Student: A tryptophan sits beside a glycine and a proline in one loop of this site. The target is an Activator of Hsp90 ATPase homologue 1/2-like C-terminal domain-containing protein from Xanthomonadales.

Its sequence: MARTTLQADLAERQVILTRDFQAPRELVFQAFTDAGALARWWGPHGFNTEIVENQVQAGGRYHFVMRDGEGNAYPVRGQYVEVTPPGRLVMTDDCSCMPPEWLREHAADEMARGEAIVNTSVTTFEDLGDGRTRMRMEITCPNNRLRDGLVKAGMNEGWGESFEKLDAALRTP

The starting 70-residue minibinder: MMYSKFLRKVRELFKEYREKAKELKKNPEYKNETLYDLVEFLIKESGNEETRYYLKKSKEEGYFFPFKDD

The predicted pose of the binder on its target:
Amino acid sequence: MARTTLQADLAERQVILTRDFQAPRELVFQAFTDAGALARWWGPHGFNTEIVENQVQAGGRYHFVMRDGEGNAYPVRGQYVEVTPPGRLVMTDDCSCMPPEWLREHAADEMARGEAIVNTSVTTFEDLGDGRTRMRMEITCPNNRLRDGLVKAGMNEGWGESFEKLDAALRTP
Amino acid sequence: MMYSKFLRKVRELFKEYREKAKELKKNPEYKNETLYDLVEFLIKESGNEETRYYLKKSKEEGYFFPFKDD
């Protein structure tokens, strides 16, 4: 059965992701913020995620670790900027966790100037009725070069796979 | 974070190095080297900075899992 496919659009310094879920927005919002839920769905297929820190409030920090089963771990860090249940979530994503070689290729100017390499996501959850939700995530990068680097790294595909896991998690809360 | 192509590249290269290290470990010349030492050596020889970075970071930060498939 085909589910609503992740739609990805490019804009100035942005990637915009849209996807519908077969769950009320209160449940979808809870899945985006609850540590137990995040551990079940965060990450592409084949990766498992541990929630190290998850302070779900404006100014709160988060720290997740994706693990590949081969001995590598991939930290994911940032802050919650706005937490407005059930409709709006604003978070930062600190790209400084990427390896130095990647940063030299995609953020050399920012590194040289000591600038923060941070994306900001604005995620909204629209009630479509009948227990359905439209999620829209606007990811703003510091510049187009970084946005393109993240797209080349498979950001859209990774979110798509993670949202497939979210579908399953929403069926069996 | 959801960089699936990048993450899979790193995972697959690390898996290849781990398998090569297991074969090296069978050689009496390397029997006293840990599997981790051999993986790190092989990654250093191949020049893959992403894999080297995440292996080191995983170990230093306490994220490292032993190679339990061995």

What meets that tryptophan?

Tutor: Binder Met2 lies against it, at target position 42. The binder's first and third helices and its tail supply further contacts. Every structure and outcome here is a prediction model's presumably reasonable guess, not a measurement.

Student: With that design as the baseline, what do Y3S and Y54F do?

Tutor: The variant comes out behind in the prediction. Binder Tyr3 had touched target Met98, Leu150, Ala153 and Met155, while Tyr54 met target Tyr74 and Pro99. Serine offers little nonpolar surface and phenylalanine lacks the hydroxyl, but no reliable pose emerges to show which matters.

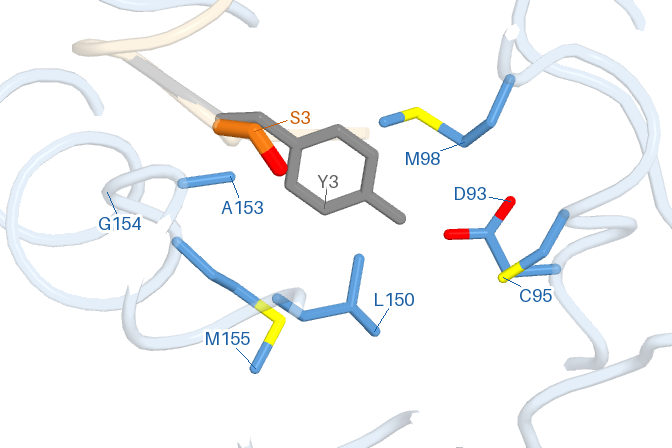
Y3S near target Met98, Leu150 and Met155, with the old side chain gray, the new orange and target residues blue. Here and below, any dashes link polar atoms that lie close in one sampled model; the description keeps to bonds found in a majority of the models.

Student: What about Y54D with F64L?

Tutor: The modelled interface deteriorates sharply, leaving the binder's placement uncertain. Aspartate puts a charge where a ring lay against target Tyr74 and Pro99, plausibly a poor match. Binder Phe64, which touched target Gly71, changes too, so the cause stays open.

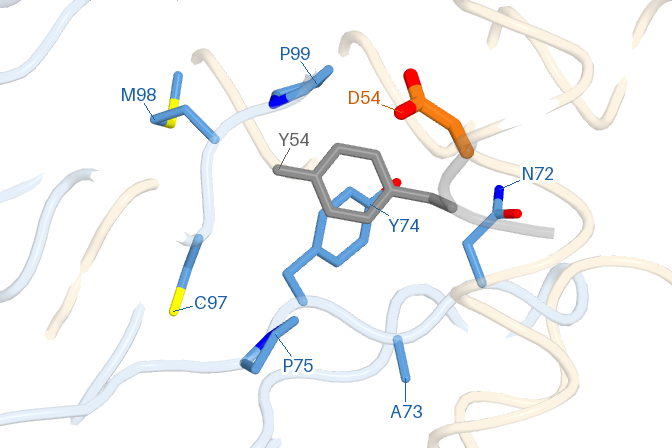
Y54D overlaid on the earlier pose, near target Tyr74 and Pro99.

Student: And K5H, F6H and R18T?

Tutor: This variant falls far behind in the prediction, with no dependable pose. Binder Lys5 and Phe6 had made backbone hydrogen bonds to target Ala153, and Phe6 also met target Met98, Pro99 and Trp102. Histidine may be too polar there, and threonine cannot keep Arg18's salt bridge to target Glu70.

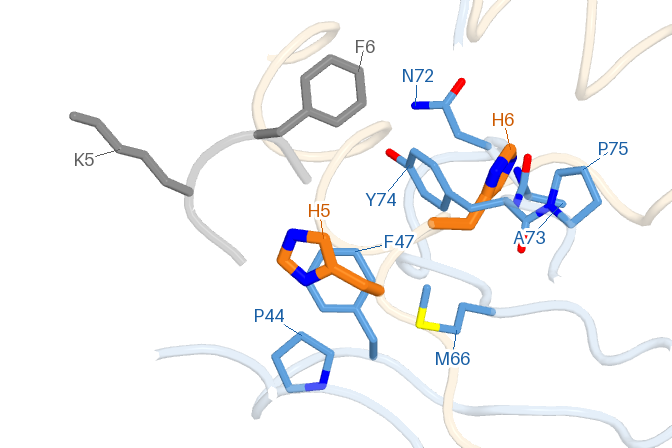
F6H and K5H overlaid on the earlier pose, with target Phe47, Met66 and Tyr74.

Student: How do E19K, Y63H and F67L fare?

Tutor: They come out far behind, and the predicted placement is unreliable. Binder Glu19 and Phe67 had little contact, whereas Tyr63 hydrogen-bonded to target His63 and Arg67 and touched Val65. That makes Y63H a suspect, though untested alone.

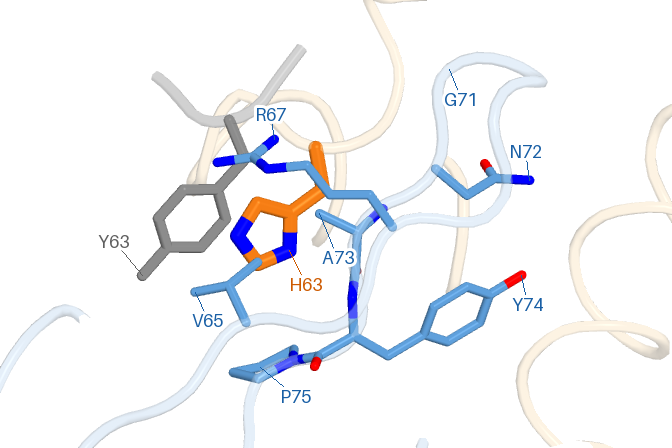
Y63H overlaid on the earlier pose, near target Val65 and Arg67.

Student: What happens with M1H and M2W?

Tutor: The modelled interface deteriorates badly, without a trustworthy pose. Binder Met1 had rested on target Val76 and Asp93, and Met2 among target Trp42, Gly43, Gly158, Trp159 and Ser162. Tryptophan may be too bulky for that pocket.

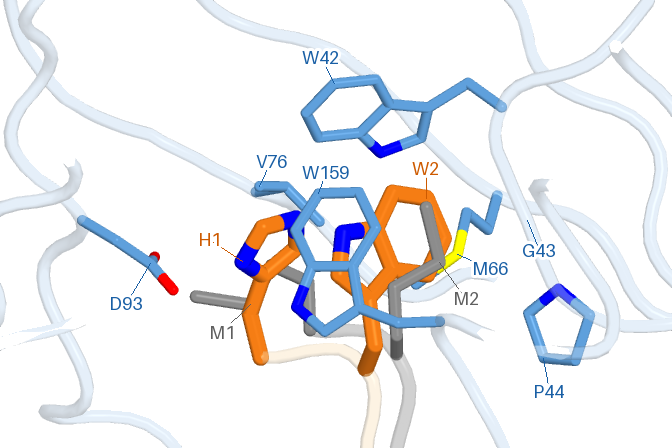
M2W and M1H near target Trp42, Asp93 and Trp159.

Student: And Y3V with F14L?

Tutor: The modelled interface improves, making this the baseline. Binder Val3 keeps target Met98, Ala153 and Met155, while binder Met1 takes over the Leu150 contact. Leu14 retains target Asn72 but loses Glu70. Neither position seems to need a ring, though the two mutations' effects cannot be separated.

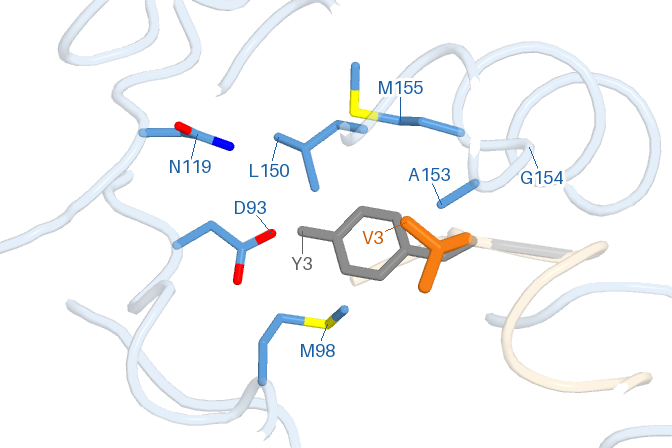
Y3V near target Met98, Ala153 and Met155.

Student: What do M2F and Y63L give?

Tutor: A variant that comes out behind in the prediction. Binder Phe2 adds target Met66, and Leu63 adds target Gly71, Asn72 and Ala73, while Val3 loses target Met155. With contacts mostly gained, they don't explain the setback.

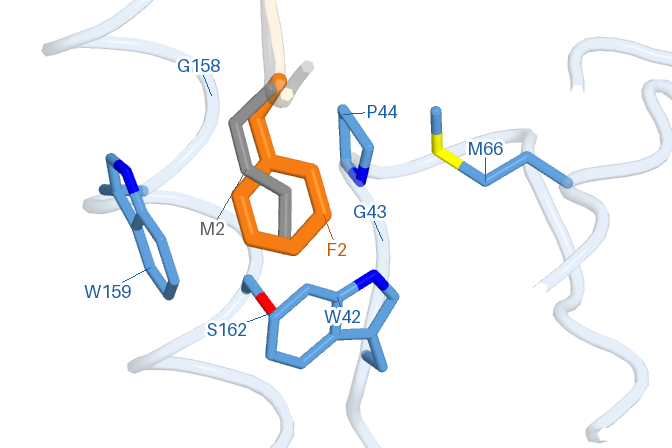
M2F among target Trp42, Met66 and Trp159.

Student: How about M1R, F65N and P66V?

Tutor: The prediction is about level, so the baseline stays. Binder Arg1 keeps methionine's neighbours and adds a salt bridge to target Asp93, plus hydrogen bonds. Val66 gains target Glu70, but Asn65 loses target Gly71 and Val3 loses target Met98. Gains and losses may cancel.

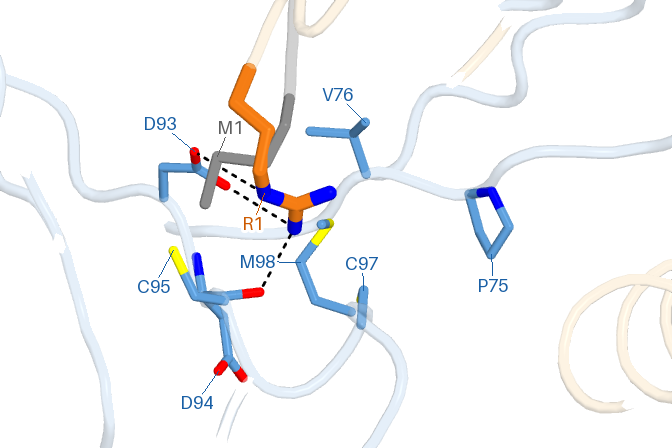
M1R near target Asp93, Asp94 and Cys95.

Student: And Y53L, Y54R and F64Y?

Tutor: Here the modelled interface deteriorates. Binder Tyr53 had hydrogen-bonded to the target's Cys97 backbone and covered Met98, Pro99 and Pro100; leucine holds no steady contact. Arg54 gains a salt bridge to target Glu101 but leaves Tyr74, and either ring at binder position 64 only grazes the target. The lost aromatic packing probably outweighs the new polar contacts.

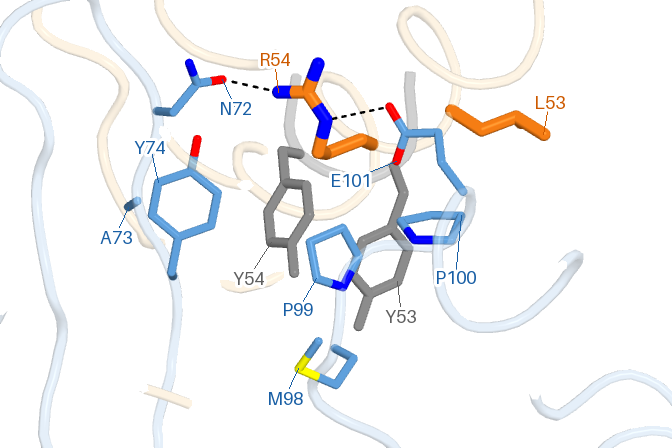
Y54R and Y53L near target Tyr74, Pro99 and Glu101.

Student: What about V3I, F6Y and E50P?

Tutor: The modelled interface holds about even, and none is kept. Binder Ile3 loses target Met155, Tyr6 trades target Pro99 for Trp102, and Pro50 touches target Pro99 as glutamate did. These positions appear to allow some variety.

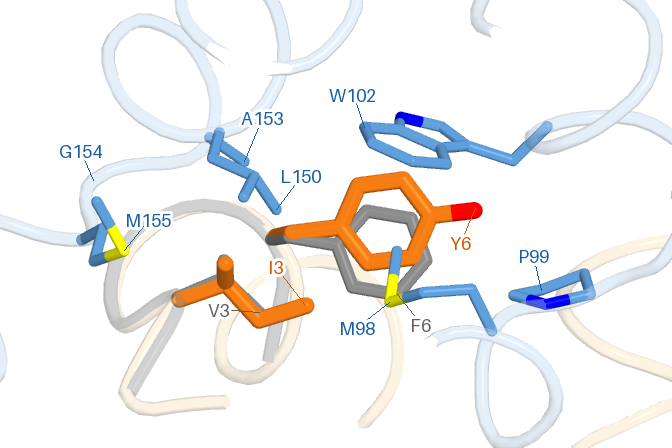
F6Y and V3I near target Met98, Trp102 and Ala153.

Student: What follows from S4H, R11F and E50K?

Tutor: A large deterioration of the modelled interface, with no settled pose. Binder Ser4 had hydrogen-bonded to the backbones of target Gly154 and Gly158, where histidine may not fit. Phenylalanine also removes Arg11's positive charge beside target Asp68 and Glu70, and Lys50 reverses a charge near target Pro99. Any could contribute.

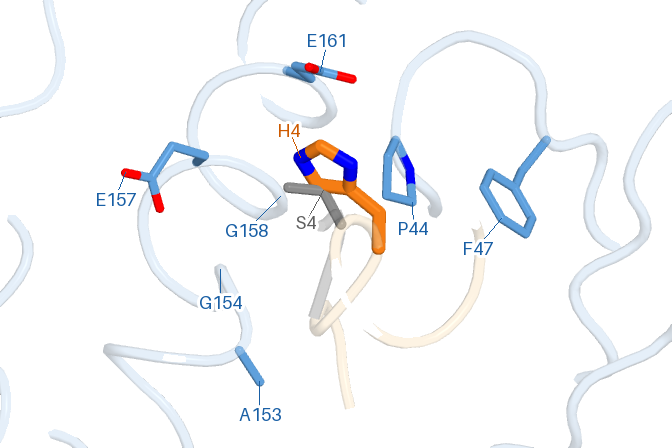
S4H near target Pro44, Gly154 and Gly158.

Student: And L7I, L14F and Y63R?

Tutor: The variant lands far behind in the prediction and cannot be placed reliably. Binder Leu7 had nestled against target Phe47, Met66 and Tyr74, where isoleucine's earlier branching might fit poorly. Arg63 could repel target Arg67. Phe14 merely restores the starting residue, so it seems less suspect.

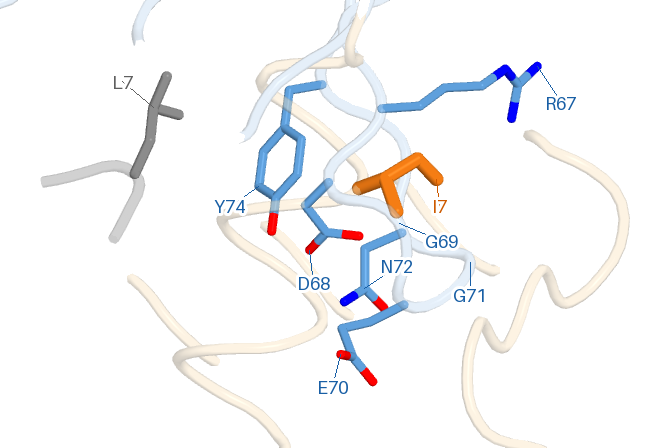
L7I overlaid on the earlier pose, with target Arg67, Asp68 and Tyr74.

Student: How does M2L with R8L do?

Tutor: The modelled interface deteriorates greatly, and the pose is uncertain. Binder Arg8 had a salt bridge to target Glu161 and a hydrogen bond to the His45 backbone; leucine's side chain can make neither. Leu2 might also fit differently against target Trp42 and Trp159.

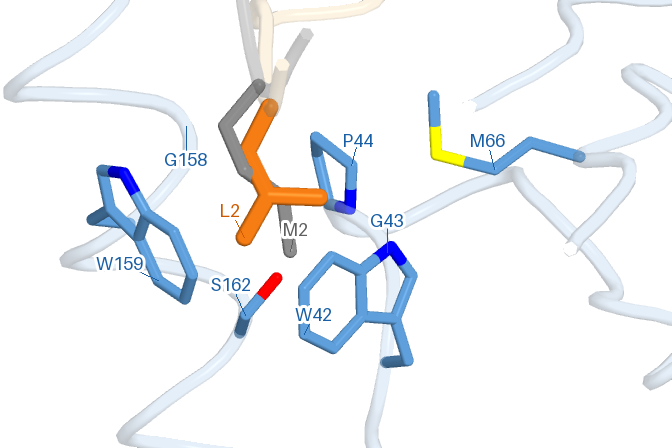
M2L among target Trp42, Pro44 and Trp159.

Student: What about M2I, R18K and K57F?

Tutor: This variant comes out ahead in the prediction and becomes the baseline. Binder Ile2 keeps the pocket contacts except target Ser162. Lys18 replaces a salt bridge with hydrogen bonds to target Asn72 and the Glu70 backbone. Phe57 has no steady partner, while binder Tyr53 gains target Trp102. No single mutation can be credited.

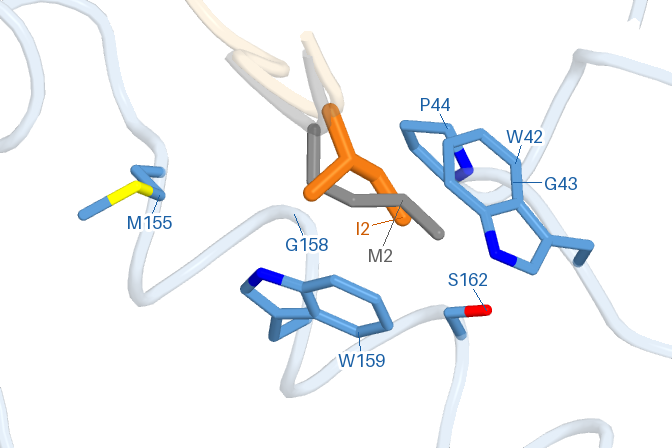
M2I among target Trp42, Gly158 and Trp159.

Student: And F6L, E50Y and F65Y?

Tutor: The modelled interface improves, and all three are kept. Binder Leu6 retains target Ala153 but gives up Met98, Pro99 and Trp102. Tyr50, replacing a glutamate that had lost steady contact, covers target Pro99, Glu101 and Trp102 and hydrogen-bonds to Glu105, perhaps taking over from the lost ring. Tyr65 leaves target Ala73 for hydrogen bonds to the Gly69 and Gly71 backbones. The pose also shifts, further blurring the credit.

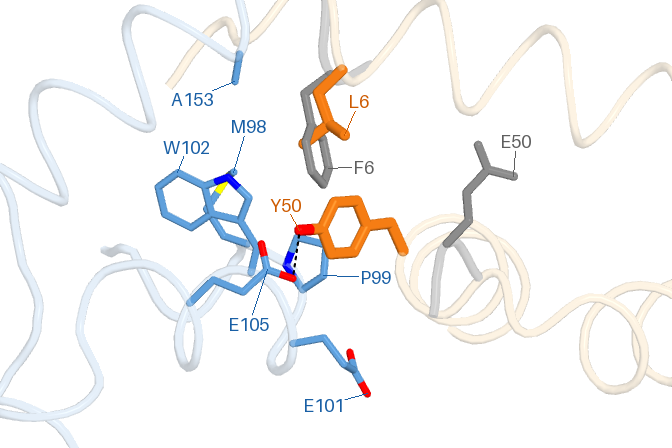
F6L and E50Y near target Pro99, Trp102 and Glu105.

Student: Which design is best overall?

Tutor: That one, far ahead of the start in the prediction and with a confidently modelled interface. It carries M2I, Y3V, F6L, F14L, R18K, E50Y, K57F and F65Y.

Its sequence: MIVSKLLRKVRELLKEYKEKAKELKKNPEYKNETLYDLVEFLIKESGNEYTRYYLKFSKEEGYFYPFKDD

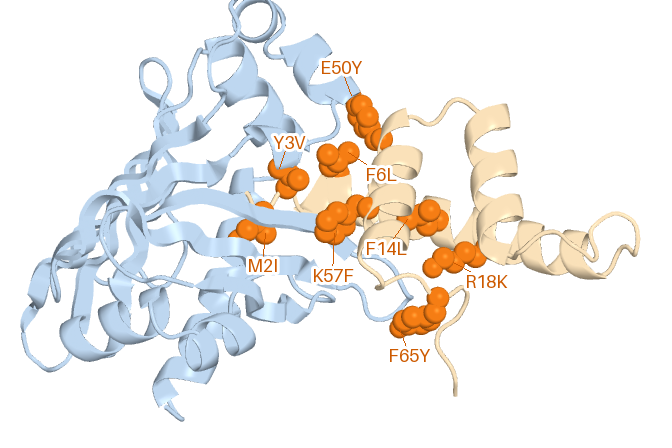
The final complex, with the target pale blue, the binder pale orange and side chains changed from the start as orange spheres.

Student: So what does this target want from a binder?

Tutor: The predictions favor moderately sized nonpolar side chains near the binder's N-terminus: Ile2 against target Trp42 and Trp159, Val3 against target Met98 and Ala153, and Leu7 against target Phe47, Met66 and Tyr74. Around them, they favor a small hydrogen-bonding Ser4, with Arg8 and Arg11 facing the target's acidic residues.

On the binder's third helix, they favor tyrosines at 50, 53 and 54 around target Pro99. In its tail, Tyr63 and Tyr65 combine packing with hydrogen bonds.

Since the mutations come in groups, the cautions are inferences: avoid rings at binder positions 2 and 4, charges at 54, and giving up Leu7, Tyr53, Tyr63 or those two arginines. Extra contacts alone do not ensure better predicted binding.